# Designing a minibinder for a Streptomyces DUF1877 protein

The target is a DUF1877 domain-containing protein from an unclassified Streptomyces.

Target sequence: MAVTQQLARVTAEYLALCRTRAEESSDGDHQWDPSEADCLDLDWAPVMLERACRFAGVSEVHLAALRQATDGGVAMDVDFLNAHPHAIGPFGPAPAALEPLAVWRVCGLLGEMDLQAVLEVLPLDIHEAGALIGHGAEGLGDGARTYLMDHFEALREFYAGASERGLAVVSWWD

Starting binder: SRFRRAGGRPSRYHRRLVSEAIKLLYKNYDLDEEEQREMRNLIFMVYDDDFLEELLEKLKAKVPFEELKEFLEDYIANN

Computed backbone of the complex, before any changes:
């Protein structure tokens, strides 16, 4: 029932098709419906991953890549996806997208990151770790490290697939 | 497969509560971009509509920012 971070990897042609549908529709109906196989639900892992990486001293270049991978950047204008009454994520943050070249760059940078090394720097005490990466880690308890590792690996695999296929990536919250 | 969206989506009512909470947060508090991102991520983690309703009352009352943040963080740590 909670709101989670959503990603979809799609062709630039599919985005253009959805944009055209919205422009031709009287109420902006883009008909956005990416294949389930090309969608990833990151839950709430992105903020915790970013905080863990920052605490561990991950470089600003890699931290920026992680932020772009999850928040999508602003390289592509996808405002049409959030137009009433067909908004895909009617919350404060608008949908964002990375064009295929940016996806390829982000994929490379994610591949350079060693999250196991990041997680080893975190305090063993879950209260201390929660203060650093977010209090959701306390709710996960001993499962917090596995949660972060699993979502990061899924994110990396998602971007590897997107990069290989020359895809754009769209991000939104729902 | 692991790339699939997990089961059920938030209800229409839940989405409305979250959307209104974020709108009031941005309207009633002078937050920078990082503060906005931090606070909306906390709001996104809330399951409970009764809690969101209470959060909305605090937002409308313009309680001090630190009180609002602690209210959210305490919920998240215990749920």
């Amino acid at each position: 029932m909670a709101v989670t971070q959503q990603l979809a990897r799609v062709t630039a042609e599919y985005l253009a098709l959805c944009r055209t549908r919205a422009e031709e529709s009287s109420d902006g109906d883009h008909q956005w419906d990416p294949s389930e196989a090309d969608c990833l639900d990151l839950d709430w892992a992105p903020v915790m991953l970013e905080r863990a990486c920052r605490f561990a001293g991950v470089s600003e270049v890699h931290l920026a890549a992680l932020r772009q991978a999850t928040d999508g950047g602003v390289a592509m204008d996808v405002d049409f996806l959030n137009a009433h009454p067909h908004a895909i994520g009617p919350f404060g943050p608008a949908p964002a997208a990375l064009e295929p070249l940016a996806v390829w760059r982000v994929c490379g940078l994610l591949g350079e990151m060693d999250l196991q090394a990041v997680l080893e720097v975190l305090p063993l005490d879950i209260h201390e770790a929660g203060a650093l990466i977010g209090h959701g880690a306390e709710g996960l308890g001993d499962g917090a490290r596995t949660y972060l590792m699993d979502h990061f690996e899924a994110l990396r695999e998602f971007y590897a697939g997107a990069s290989e296929r020359g895809l754009a990536v769209v991000s939104w919250w729902d | 497969s692991r790339f699939r969206r997990a089961g059920g989506r938030p209800s229409r009512y839940h989405r409305r509560l979250v959307s209104e909470a974020i709108k009031l947060l941005y309207k009633n508090y002078d937050l920078d971009e990082e503060e906005q991102r931090e606070m909306r991520n906390l709001i996104f983690m809330v399951y409970d509509d009764d809690f969101l309703e209470e959060l909305l009352e605090k937002l409308k009352a313009k309680v001090p920012f630190e009180e609002l943040k602690e209210f959210l963080e305490d919920y998240i740590a215990n749920n």

Every structure and outcome here is a computed view of the interface, not a laboratory measurement.

## The N-terminal loop and helices 1 and 2

Q: Should I prioritize A6Q with M45H when choosing binders to make?

A: No, predicted binding falls sharply from the starting design, our first parent. Binder A6, in the N-terminal loop, has no steady contact, while M45 in helix 2 rests against target W44. Polar histidine may suit that ring less well, but the design has no reliable pose, and either substitution could be responsible.

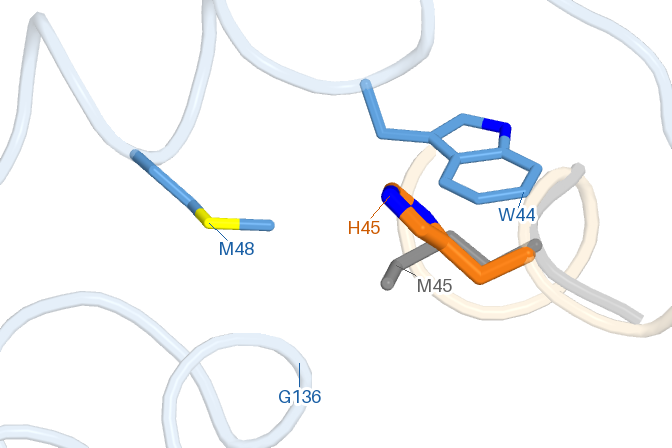
M45H overlaid on the parent's pose near target W44, M48 and G136, with the old side chain gray, the new one orange and target residues blue. These views use one predicted model apiece and draw its polar contacts as dashes; some don't hold up in repeat predictions, and the text doesn't count them.

Q: If you tried F3Y with P10L, what would you anticipate?

A: A large decline in modelled binding. In the parent's loop, F3 contacts target L40 and F158, and P10 lies against target M1, V3 and D174. The design cannot be placed confidently. An added hydroxyl or the loss of proline's rigidity might unsettle the loop.

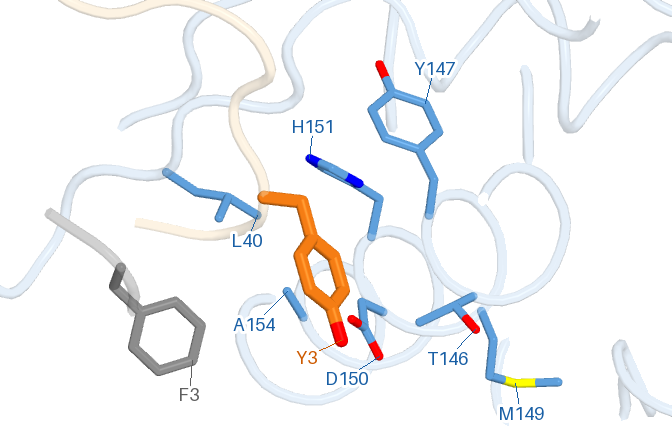
F3Y overlaid on the parent's pose near target L40, Y147 and A154.

Q: After F3M and S19R, how well does the binder bind?

A: Far less well, by prediction, and no dependable pose emerges. F3 gives up its ring, while helix 1 loses S19, which hydrogen-bonds to the backbone of target P90 and touches target F91. Arginine may be too long there, though its effect is not isolated.

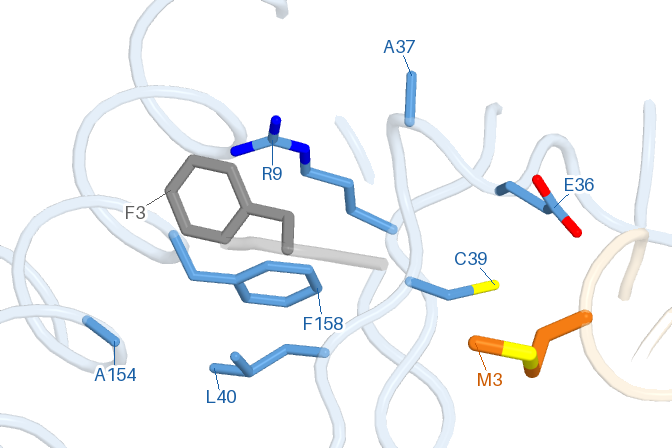
F3M overlaid on the parent's pose near target L40, A154 and F158.

Q: With A6K and E38D, does the binder become less sticky?

A: No, it is predicted to become stickier, and this design becomes the parent. K6, like the alanine, has no steady partner. In helix 2, the shorter D38 keeps the salt bridge to target R51, while binder R37 and M45 gain contact with target V47 and M48, respectively. The helix may sit more snugly, but neither substitution earns the credit alone.

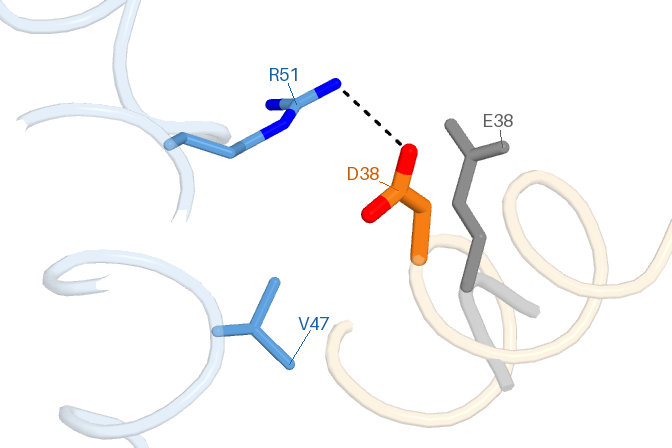
E38D beside target V47 and R51.

## Helices 2 and 4 and the loop

Q: What is the binding outcome of E33D with A77I?

A: No meaningful shift is predicted, so the parent stays. Binder E33 in helix 2 only grazes target R67, and D33 has no steady contact. In helix 4, A77 brushes target G136, whereas I77 packs against target H135 and E138. Binder M45 loses target M48, perhaps offsetting that gain.

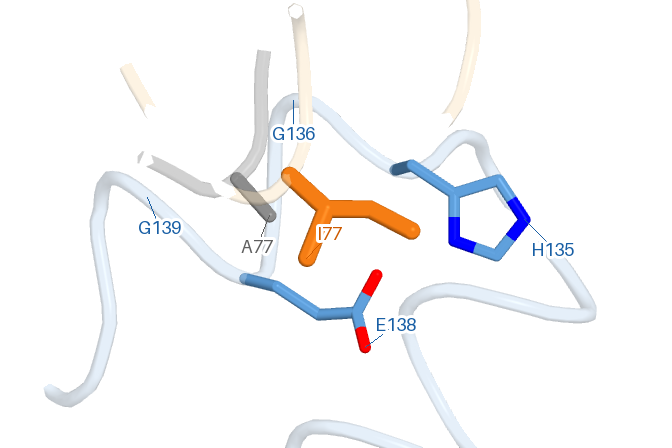
A77I beside target H135, G136 and E138.

Q: Should I prioritize R4N with R37D?

A: No, computed binding drops steeply, leaving no trustworthy pose. The parent's loop residue R4 forms a salt bridge with target E36. Its R37, in helix 2, bridges to target E50 and D71 and packs against target V47 and R67, despite the latter's like charge. Aspartate would probably repel those acids, though losing R4 may also matter.

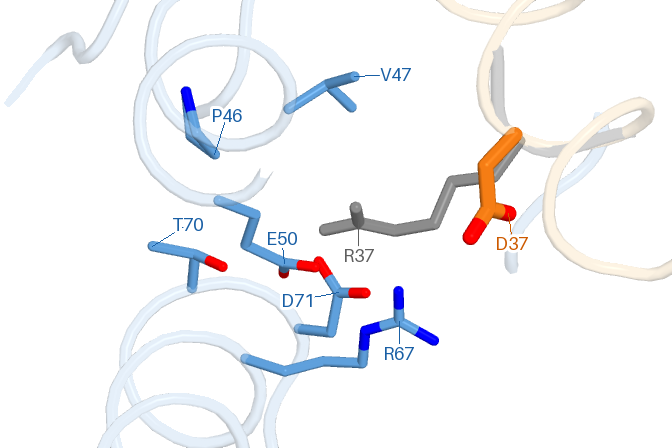
R37D overlaid on the parent's pose near target E50, R67 and D71.

Q: What would you anticipate from F3H with R37M?

A: A large predicted decline. H3 keeps F3's contacts with target L40 and A154, adding target D150, H151 and a backbone hydrogen bond to D41. M37, however, holds no steady contact, and binder R2 and E34 lose their salt bridges to target E157 and R67. Losing the charge at 37 is a plausible, unproven cause.

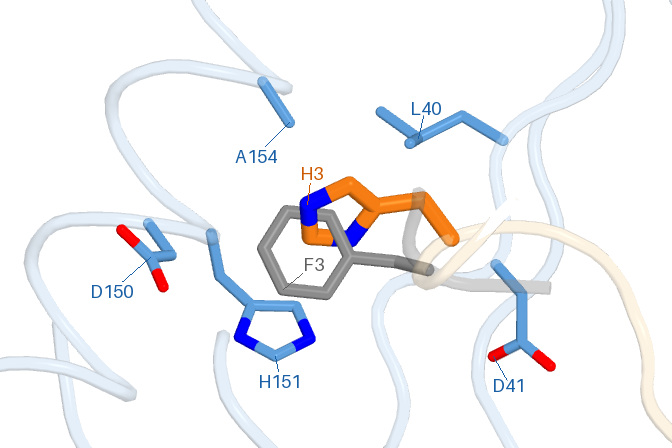
F3H among target L40, D41, D150, H151 and A154.

Q: After F44A, how well does the binder bind?

A: Much less well in the model. Binder F44, in helix 2, nestles among target V3, F91, P93 and W173. Alanine keeps the backbone hydrogen bond to V3 and still touches V3 and W173, but loses F91, P93 and a backbone hydrogen bond to target W44. The ring probably fills a hydrophobic pocket that a methyl group cannot.

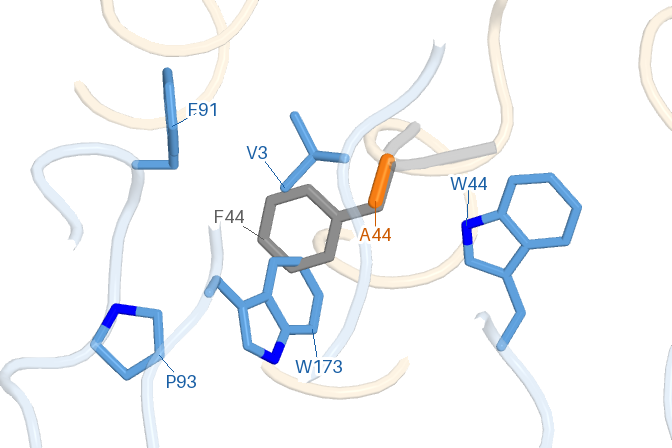
F44A among target V3, W44, F91, P93 and W173.

Q: With E33A and I76T, does the binder become less sticky?

A: Yes, it is predicted to be far less sticky. A33 gives up a marginal contact with target R67. In helix 4, I76 packs against target H135, which the smaller, polar T76 only skims. Binder E73 gains a hydrogen bond to H135, but F44 loses its bond to target W44, and M45 leaves target M48. Weaker packing may explain the drop, although the substitutions cannot be separated.

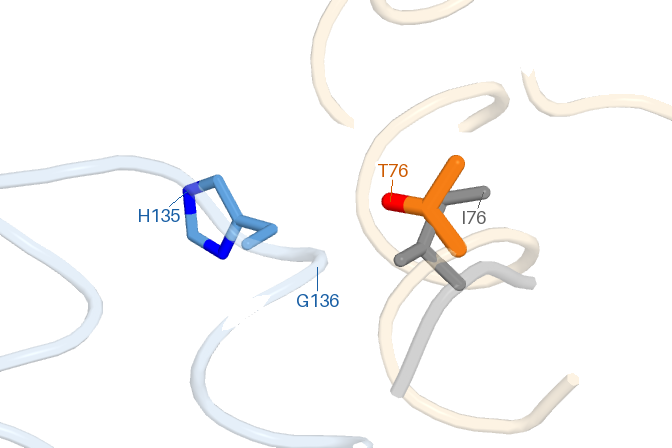
I76T beside target H135 and G136.

Q: What is the binding outcome of F44I?

A: A large predicted reduction, with no reliable pose. Isoleucine is hydrophobic, but it branches near the backbone and lacks a flat ring. Together with the alanine result, this suggests that the pocket by target F91 and W173 needs phenylalanine's size and shape.

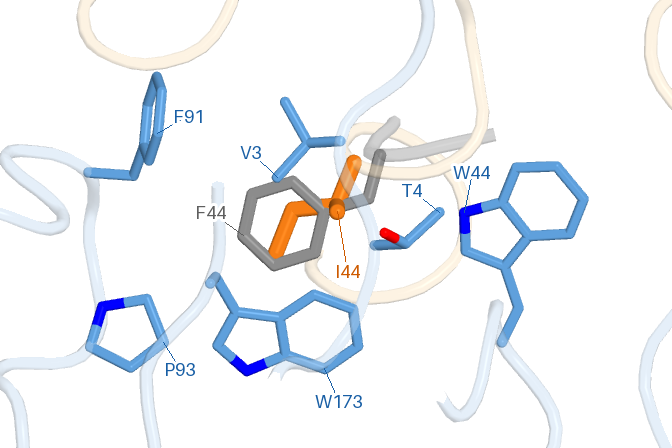
F44I overlaid on the parent's pose near target V3, F91, P93 and W173.

## Arginines of the N-terminal loop

Q: Should I prioritize R5M?

A: No, modelled binding falls sharply. Binder R5 forms a salt bridge with target D41 and hydrogen-bonds to target T4 and the backbone of D174. Methionine holds no steady contact. Binder F3 picks up target Y147, but R2 and R4 lose their salt bridges, suggesting that R5 helps anchor the loop.

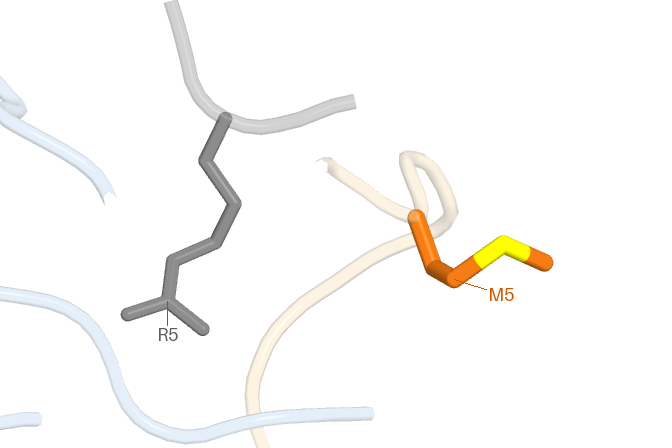
R5M with the parent laid onto the new pose, and no target residue close enough to draw.

Q: If you tried R9K, what would you anticipate?

A: Essentially no change in predicted binding, and the parent is kept. Binder R9 forms a salt bridge with target D174, while K9 only brushes D174 and M1. Binder E73 gains a hydrogen bond to target H135, as R2 loses target E157 and P10 loses target V3. The bridge from position 9 appears dispensable, at least with the charge retained.

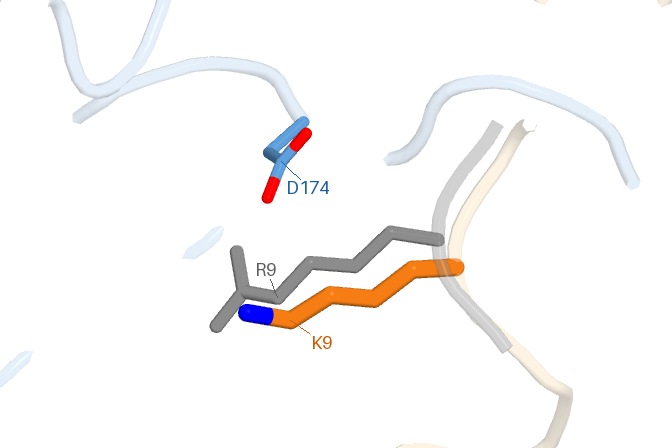
R9K beside target D174.

## Along helix 2

Q: After L42W, how well does the binder bind?

A: Less well, according to the prediction. Binder L42 only grazes target G134, whereas tryptophan packs against target H135. That added contact does not explain the decline; the bulky ring may fit poorly within the binder itself.

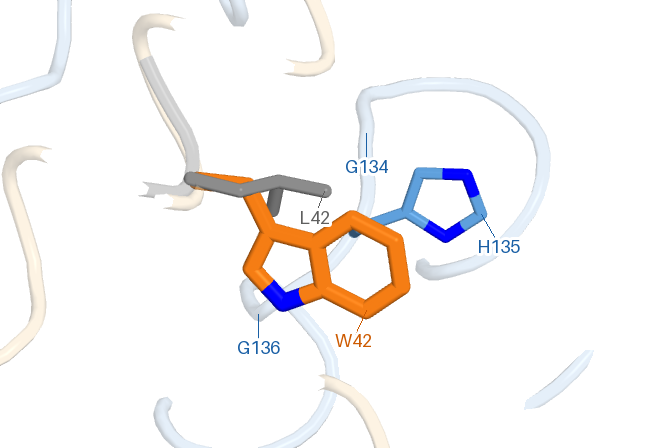
L42W beside target G134, H135 and G136.

Q: With G8H and R37L, does the binder become less sticky?

A: Yes, much less so in the model. In the loop, H8 packs against target M1, which glycine only brushes. L37 loses the bridges to target E50 and D71 and merely grazes target R51. Binder K6 gains a salt bridge to target D33, but R4 loses its own to target E36. Every replacement of R37 so far fares badly, always with a second substitution, so the need for arginine remains an inference.

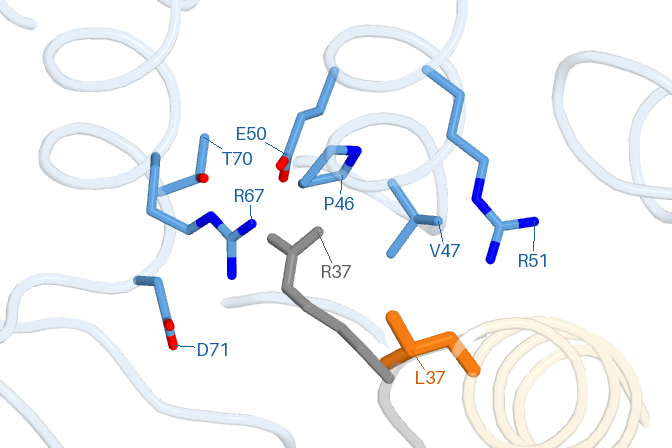
R37L near target E50, R51, R67 and D71.

Q: What is the binding outcome of R5H with F44L?

A: A steep predicted reduction, without a dependable pose. Histidine lacks the reach and steady charge that R5 offers target D41, and leucine lacks the ring that F44 sets against target F91 and W173. Both positions are sensitive when changed alone, so either could account for this.

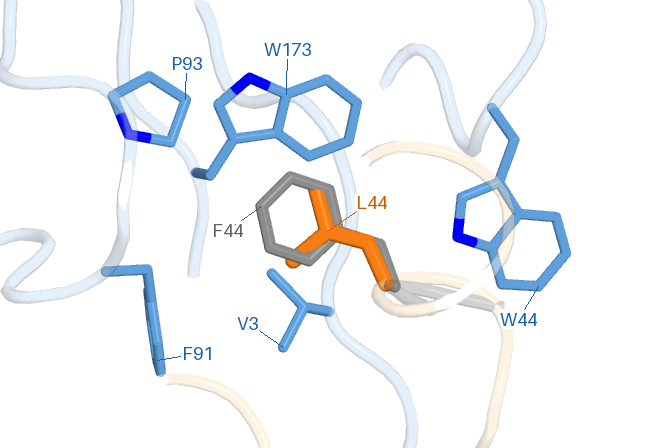
F44L overlaid on the parent's pose near target V3, F91, P93 and W173.

Q: Should I prioritize N41W?

A: Yes, predicted binding rises, and the substitution is carried forward. Binder N41 hydrogen-bonds to the backbone of target W44 and touches target V47. W41 keeps both contacts and also packs against target W44, M48, R51 and G134. Binder R37 and M45 give up target V47 and M48, while A77 gains target H135. Tryptophan probably suits this site because it covers a largely hydrophobic surface while still donating a hydrogen bond.

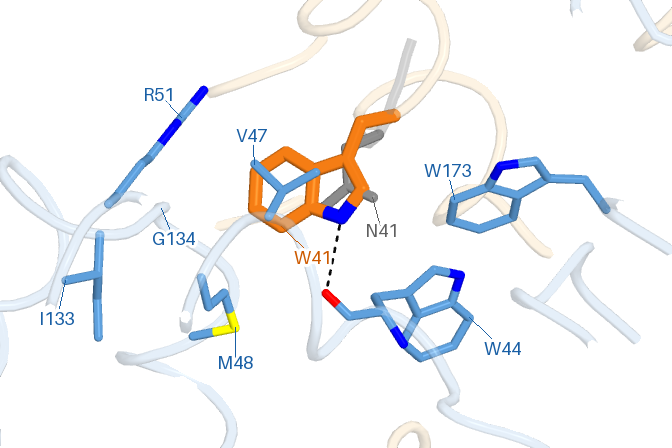
N41W among target W44, V47, M48, R51 and G134.

## The whole interface

The best design carries A6K, E38D and N41W. Its modelled interface is confident, and its predicted binding is far better than the starting design's.

Final binder: SRFRRKGGRPSRYHRRLVSEAIKLLYKNYDLDEEEQRDMRWLIFMVYDDDFLEELLEKLKAKVPFEELKEFLEDYIANN

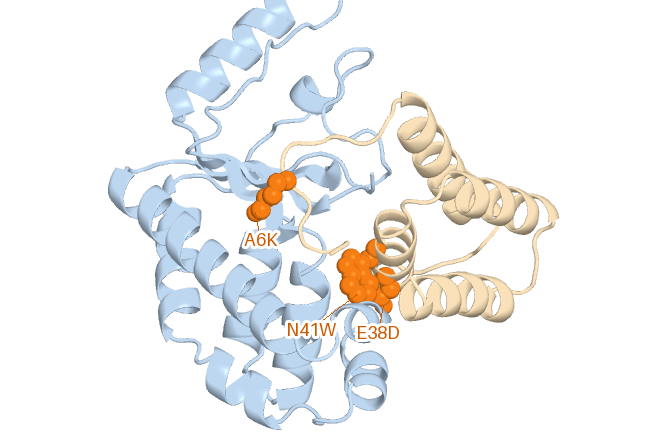
The final complex, with the target pale blue, the binder pale orange and the substituted side chains as orange spheres.

The predictions favor an aromatic center on binder helix 2: phenylalanine at 44 among target V3, F91, P93 and W173, and tryptophan at 41 across target W44, V47 and M48. They also favor arginine at 5, near target D41 and D174.

Paired substitutions point more tentatively to arginine at 37 for target E50 and D71, aspartate at 38 for target R51, and retaining binder F3, P10, S19, M45 and I76. Lysine is tolerated at 9, as is isoleucine at 77 alongside D33.

The predictions argue against smaller, nonaromatic side chains at 44, removing the positive charge at 5 or probably 37, and placing tryptophan at 42, where extra contact comes with weaker modelled binding.